# Editing a minibinder against Photosystem I P700 chlorophyll a apoprotein A2

The starting design is a 64-residue minibinder that lays its first helix against a helical face of the target and pairs its second strand with a target strand. The target is Photosystem I P700 chlorophyll a apoprotein A2 from Pseudomonadota, possibly a single domain of it.

Target sequence: MFKKTLITFALAAALVGCVSQSTYNQEVQTANTYAGQSKAYQALDAQLQQEIKADQVRIKELQGRLTVTLIDEIVFSSGSAQMNAKGREALEKIVGTLQSVTDKRIVVRGYTDDEPIGPELRQRYPTNWELSTARSSDVVRFLQAKGMDPTRLEASGFGQYQPVANNSTPAGRRENRRIEIVLTDMNF

Starting binder: MPKKIKKFEKIVEADEEELFKALSEFLKEILDVFPNNLFSVSLKELEKLPNGKSIYRISIEVEL

Computed backbone of the complex, before any changes:
Amino acid sequence: MFKKTLITFALAAALVGCVSQSTYNQEVQTANTYAGQSKAYQALDAQLQQEIKADQVRIKELQGRLTVTLIDEIVFSSGSAQMNAKGREALEKIVGTLQSVTDKRIVVRGYTDDEPIGPELRQRYPTNWELSTARSSDVVRFLQAKGMDPTRLEASGFGQYQPVANNSTPAGRRENRRIEIVLTDMNF
Amino acid sequence: MPKKIKKFEKIVEADEEELFKALSEFLKEILDVFPNNLFSVSLKELEKLPNGKSIYRISIEVEL
Repeated sequence: MFKKTLITFALAAALVGCVSQSTYNQEVQTANTYAGQSKAYQALDAQLQQEIKADQVRIKELQGRLTVTLIDEIVFSSGSAQMNAKGREALEKIVGTLQSVTDKRIVVRGYTDDEPIGPELRQRYPTNWELSTARSSDVVRFLQAKGMDPTRLEASGFGQYQPVANNSTPAGRRENRRIEIVLTDMNF
Repeated sequence: MPKKIKKFEKIVEADEEELFKALSEFLKEILDVFPNNLFSVSLKELEKLPNGKSIYRISIEVEL
């Protein structure tokens, strides 16, 4: 048999011959799943899924834009614009990946639900515009402190006006309280 | 391209607390003119100064 055919057939036959056909199909499907996604996506997915539950992190890549979405309660202390220890640990694990994508700008976007600011925060952050911007800014400062080039970084706040779920339910408000880390082209 | 975006910018020398006070004042000015529009707020550190402050750009984009 040809060396290539023997290797391919021996790999497939060794994998399939020692394991079921369904195992082979799973490996092919896994490879196809990653074929349309960047190395950065794959690295971020691996790094974050081990640390954060699937309902607390979402990673999406469309048209060269890579977005990591984190629920605020995982990243920030309750009633705070400052990241908690778990948020810092999770983001620290991905800094190397974010640094390696040198042709991209990194925009951190903050969002809130539609609830008014609580009394403790209202003096400093009168509206959800200030709060969402302060939270995204804290993430940017953390990334910069970990060695990211500040010329690649930007913080943005959107307040309460970009909901992704129904603000009338507690579950929907939880989904709306989020941070997005967006890797996008430098020309944007 | 069919959307109209109006961008307002302010450059400030500030520490963090002064920055968010300046943001809040600037945002109030824009909201008085555009009370029902969609906004985005962006902060960019342009230069870190020796005195513990930085030069920041505050940008507010209004979707008309």

All structures here are computer models, and every effect on binding is predicted from them rather than measured.

On the binder's helix, Phe20, Leu23 and Leu27 cover the target's Tyr125, Trp129, Thr133 and Ala134, while Glu16 forms a salt bridge with target Arg141. On the binder's strand, Val41 and Leu43 make backbone hydrogen bonds with target Gly157 and Ala155. Each design below is made from, and compared with, the best binder so far, called the parent.

## Ser42His

Binder Ser42, on the pairing strand, hydrogen-bonds to target Glu154 and Ser156. With histidine in its place, the binder is predicted to outperform the parent, and the edit is carried forward.

His42 keeps the bond to Ser156 and now rests against that residue, although the Glu154 contacts disappear in this model. The ring may add surface contact while preserving hydrogen bonding.

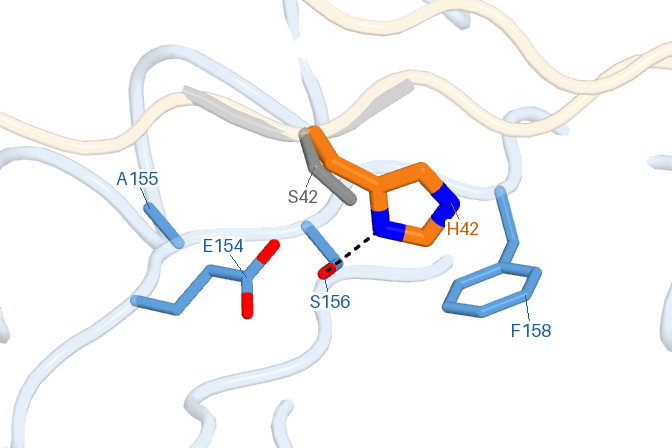
Ser42His near target Glu154, Ser156 and Phe158, with the old side chain in gray, the new one in orange and target residues in blue. Only one of the repeated predictions is pictured each time, with dashes for its possible hydrogen bonds; the text counts only contacts that most of the models share.

## Leu23Arg

Leu23, in the binder's helix, lies against target Thr133. Grafting Leu23Arg onto the parent greatly loosens its predicted grip, so leucine stays.

The variant cannot be placed reliably on the target. A likely reason is that a long, charged side chain fits poorly between the helices, where it would lose access to water.

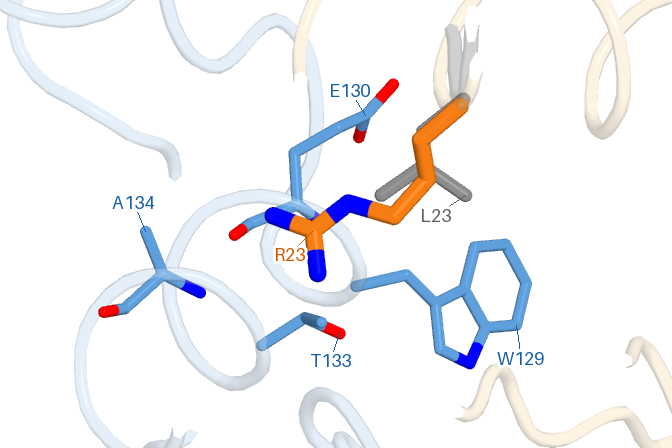
Leu23Arg laid onto the parent's pose, beside target Trp129, Glu130, Thr133 and Ala134.

## Glu16Trp and His42Leu

Here Glu16Trp and His42Leu are examined together, replacing the binder's salt bridge to target Arg141 and its hydrogen bond to target Ser156. Computed binding is sharply diminished, and neither edit is kept.

No dependable binding arrangement emerges. Trading polar partners for hydrophobic side chains plausibly costs both interactions, but the harm cannot be assigned to either edit alone.

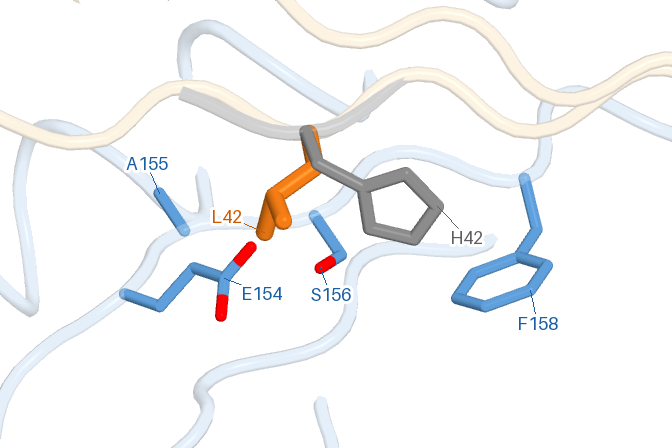
His42Leu overlaid on the parent's pose, near target Glu154, Ser156 and Phe158.

## Phe39Val

Binder Phe39, early in the pairing strand, leans on target Trp129 and hydrogen-bonds to it through the backbone. According to the prediction, the Phe39Val variant binds better than the parent, which it replaces.

Val39 only grazes target Trp129 and Phe158, so the contacts do not explain the gain. Perhaps a smaller side chain lets the neighboring residues settle more easily.

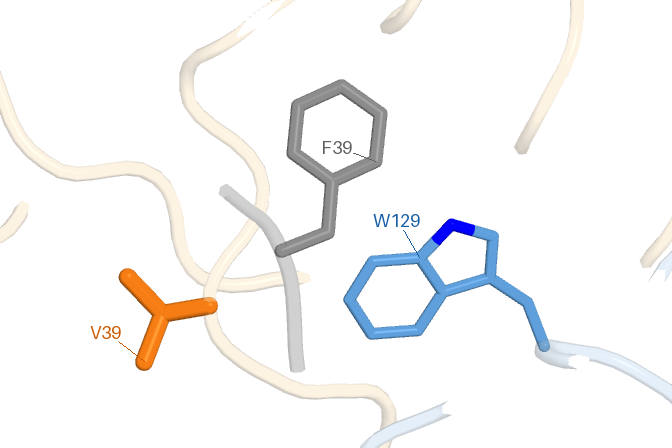
Phe39Val beside target Trp129.

## Val39Asn and Val41Ile

On the binder's strand, Val39 makes only glancing contacts, whereas Val41 touches target Thr133. For Val39Asn with Val41Ile, predicted binding is higher, and both edits pass into the parent.

Asn39 remains peripheral. Ile41 keeps the backbone bond to target Gly157, and its longer side chain meets target Trp129. Elsewhere, binder Glu45 gains a hydrogen bond to target Gln144, and binder Leu23 loses contact with target Glu130. This design alone cannot show which edit helps.

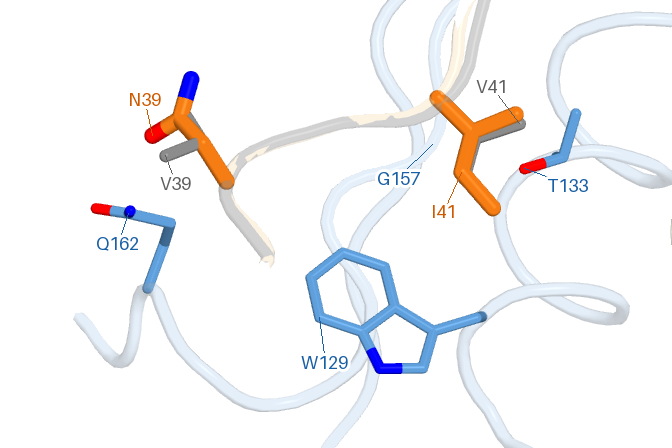
Val41Ile and Val39Asn with target Trp129, Thr133, Gly157 and Gln162.

## Ile41Val

Binder Ile41, resting on target Trp129, now returns to valine. Should the binder carry this edit, its affinity is expected to hold about steady. The parent keeps isoleucine.

Val41 loses the Trp129 contact but retains the backbone bond to target Gly157. The preceding gain therefore probably owes more to Asn39, although its sparse contacts do not reveal why.

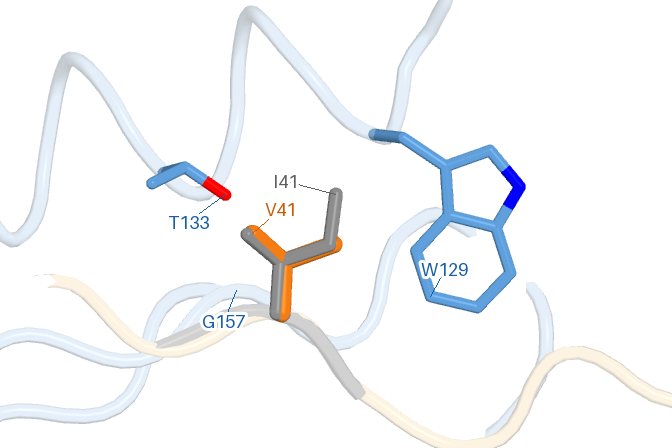
Ile41Val with target Trp129, Thr133 and Gly157.

## Phe8Tyr

Phe8, on the binder's first strand, has no lasting contact with the target. When Phe8Tyr is assessed, the modelled binder performs like the parent, and the edit is left behind.

Tyr8 also stays clear of the target, which probably makes its added hydroxyl unimportant. Binder Phe20 picks up a contact with target Ser137, without evident benefit.

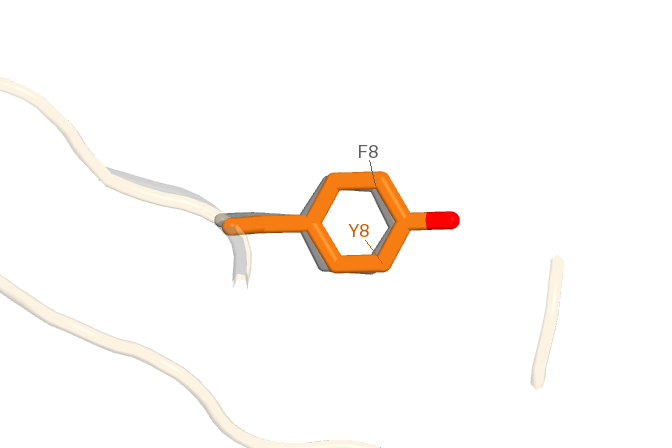
Phe8Tyr, with no target residue near enough to draw.

## Leu27Tyr and Leu43Ala

Leu27, on the binder's helix, touches target Trp129 and Glu130, and Leu43, on its strand, touches target Thr133. Introducing Leu27Tyr and Leu43Ala severely weakens the predicted grip, so both leucines remain.

The model finds no trustworthy placement. Tyrosine may crowd the interface and alanine may leave a cavity, but their effects are not separated here.

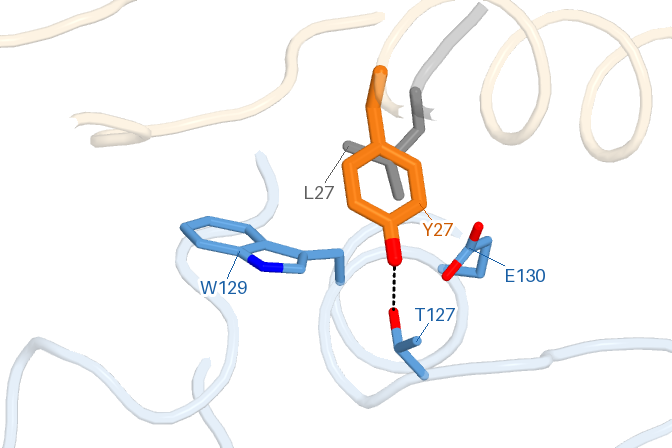
Leu27Tyr near target Thr127, Trp129 and Glu130.

## Glu16Met, Leu27Pro and Glu45Ile

This design examines edits at binder Glu16, which pairs with target Arg141, at Leu27, which covers target Trp129 and Glu130, and at Glu45, which bonds to target Gln144. Predicted binding is greatly diminished, and the parent stands.

The binder shifts position. Met16 touches Arg141 without a salt bridge, Ile45 meets target Pro150, and Pro27 makes no stable contact. Binder Phe20 leaves target Tyr125 and Thr133, and binder Ser24 loses its bond to Glu130. Proline, which lacks a backbone amide hydrogen, may distort the helix, though the lost polar interactions could matter too.

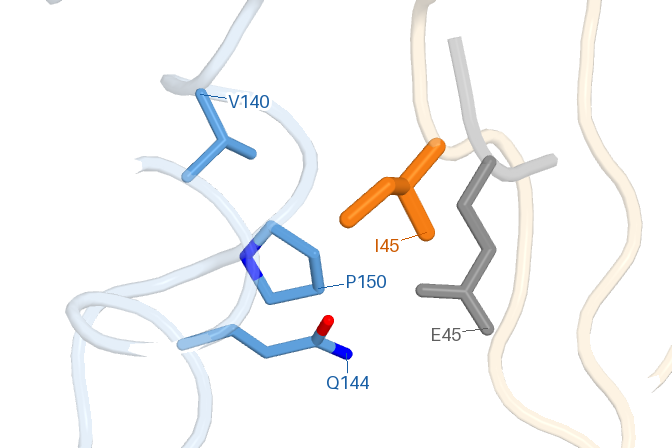
Glu45Ile beside target Val140, Gln144 and Pro150.

## Ser24Ala, Leu38Val and Tyr56Thr

In the binder, helical Ser24 hydrogen-bonds to target Glu130, loop residue Leu38 touches target Trp129, and Tyr56, on the third strand, has no persistent target contact. The prediction has the variant with Ser24Ala, Leu38Val and Tyr56Thr binding better, and it becomes the parent.

Ala24 nestles against target Pro126 and Glu130, Val38 still meets Trp129, and Thr56 stays out of the interface. Binder Phe20 and Leu23 gain contacts with target Ser137 and Glu130, respectively. The helix may sit more snugly, but no single edit can take the credit.

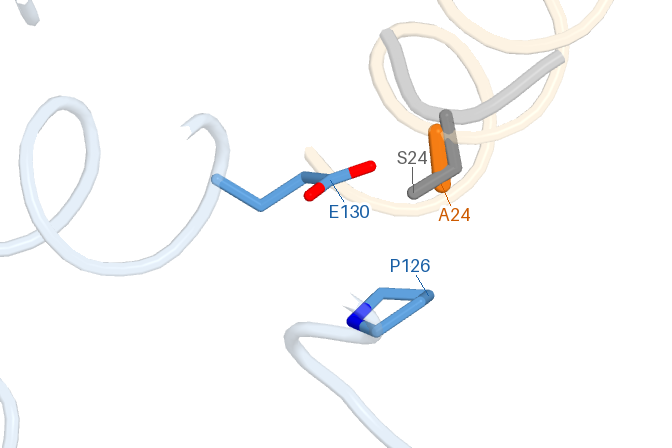
Ser24Ala beside target Pro126 and Glu130.

## Ile41Val alongside Ala24, Val38 and Thr56

Binder Ile41 still lies against target Trp129 in this parent. For Ile41Val, computed binding is essentially steady, and isoleucine is retained.

Valine touches target Thr133 instead and preserves the backbone bond to target Gly157. Both side chains are branched, hydrophobic and well suited to strands, which may explain why either serves.

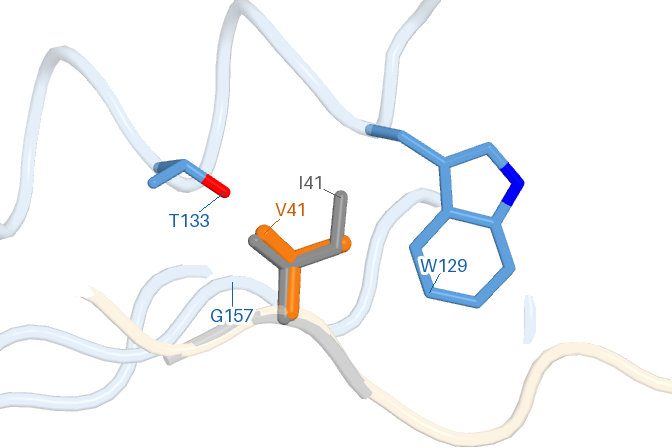
Ile41Val among target Trp129, Thr133 and Gly157.

## Ala24Ser

Binder Ala24 sits against target Pro126 and Glu130. Should serine return here, predicted affinity will stay about level, so the parent keeps alanine.

Ser24 restores the hydrogen bond to Glu130, while binder Leu23 loses its contact with that residue. These changes may offset each other. The result also suggests that the earlier three-edit gain does not depend on Ala24.

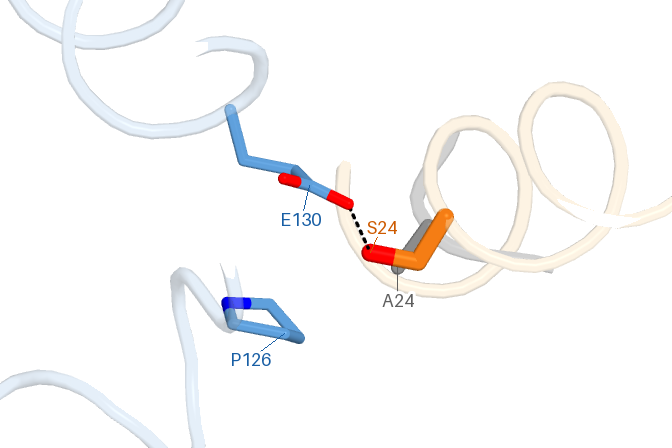
Ala24Ser with target Pro126 and Glu130.

## Val38Ile, Ile41Val and His42Ser

Binder Val38 and Ile41 both touch target Trp129, and His42 now hydrogen-bonds to target Glu154 as well as Ser156. Assessed with all three edits, the binder is predicted to perform like the parent, and none is adopted.

Ile38 and Val41 still meet Trp129, and Val41 also reaches target Thr133. Ser42 touches Glu154 and bonds to Ser156, while binder Ala24 loses contact with target Glu130. The replacements seem to preserve the essential chemistry, and histidine's earlier advantage may depend on its surroundings.

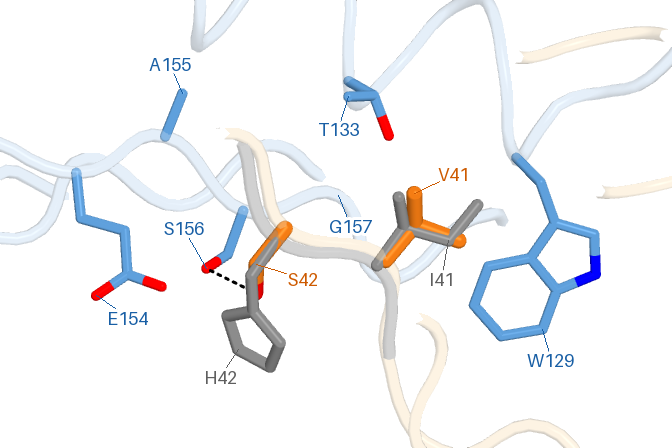
Ile41Val and His42Ser near target Trp129, Thr133, Glu154 and Ser156.

## Asn39Asp

Binder Asn39 just brushes target Trp129, Phe158 and Gln162. Grafting Asn39Asp onto the parent leaves its predicted grip about unchanged, and asparagine stays.

Asp39 skims Trp129 and Phe158, so its charge is probably exposed enough to be tolerated. Elsewhere, binder Glu16 comes near the similarly charged target Asp138, with no apparent net cost.

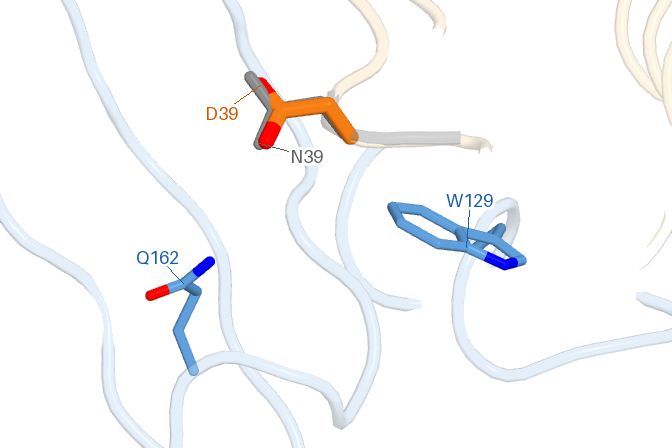
Asn39Asp near target Trp129 and Gln162.

## Asn39Thr

Here threonine is examined in place of the same lightly engaged Asn39. Modelled binding is largely unaffected, and the parent is unchanged.

Thr39 likewise makes only faint contact with target Trp129 and Phe158. The position appears to accept several small polar side chains.

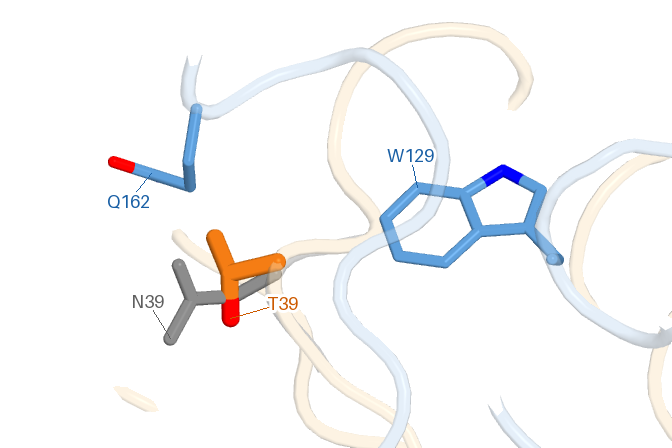
Asn39Thr near target Trp129 and Gln162.

## Leu23Tyr, Ala24Val and Val38Trp

Binder Leu23 contacts target Glu130 and Thr133, Ala24 contacts target Pro126 and Glu130, and Val38 contacts target Trp129. According to the prediction, the variant with Leu23Tyr, Ala24Val and Val38Trp binds far worse than the parent, and it is set aside.

Its position on the target is uncertain. Each edit adds bulk where the proteins already meet, so crowding is a reasonable inference, though its source is unresolved.

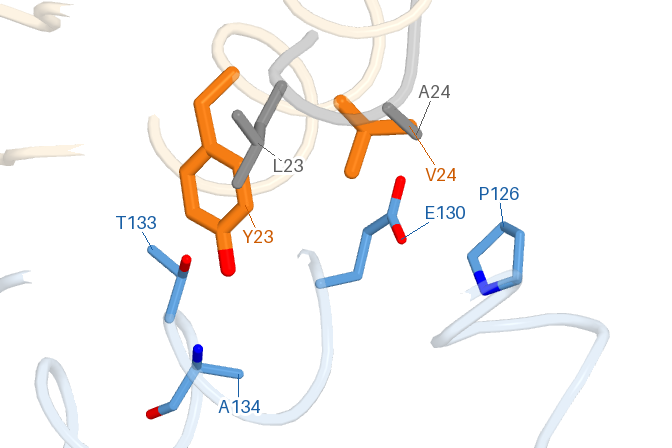
Leu23Tyr and Ala24Val with target Pro126, Glu130, Thr133 and Ala134.

## The resulting binder and what the target favors

The best design carries Ser24Ala, Leu38Val, Phe39Asn, Val41Ile, Ser42His and Tyr56Thr. Its interface is modelled with confidence, and it is predicted to bind far better than the starting design.

Final binder: MPKKIKKFEKIVEADEEELFKALAEFLKEILDVFPNNVNSIHLKELEKLPNGKSITRISIEVEL

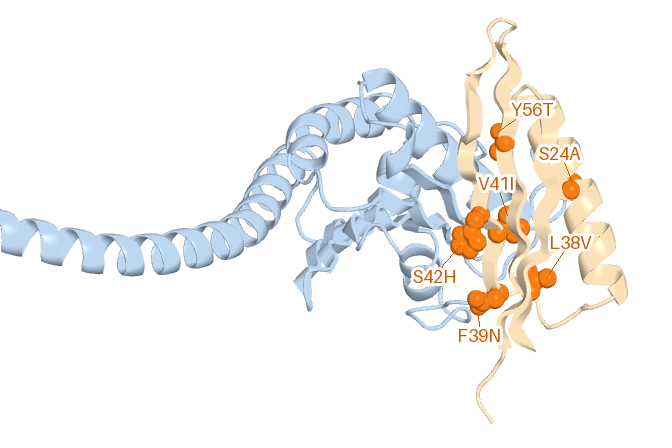
The whole final complex, with the target pale blue, the binder pale orange and side chains that differ from the start as orange spheres.

The predictions favor a binder helix with a hydrophobic face, formed by Phe20, Leu23 and Leu27, over the target surface around Trp129 and Thr133. A small alanine or serine suits position 24, and Glu16 supplies a countercharge for target Arg141. Valine or isoleucine serves at binder positions 38 and 41.

They also favor a strand paired through positions 41 and 43 with target Gly157 and Ala155, with Leu43 against target Thr133. Binder position 42 suits a hydrogen-bonding side chain for target Ser156, and position 39 a small polar residue in preference to phenylalanine. Further along, binder Lys44 bonds to the target backbone and Glu45 to target Gln144.

The clearest edit to avoid is arginine at position 23. The combined edits also caution against extra bulk at 23, 24, 27 and 38, proline in the helix, a shortened side chain at 43, and hydrophobic replacements for the polar partners at 16, 42 and 45, although none of these is tested alone.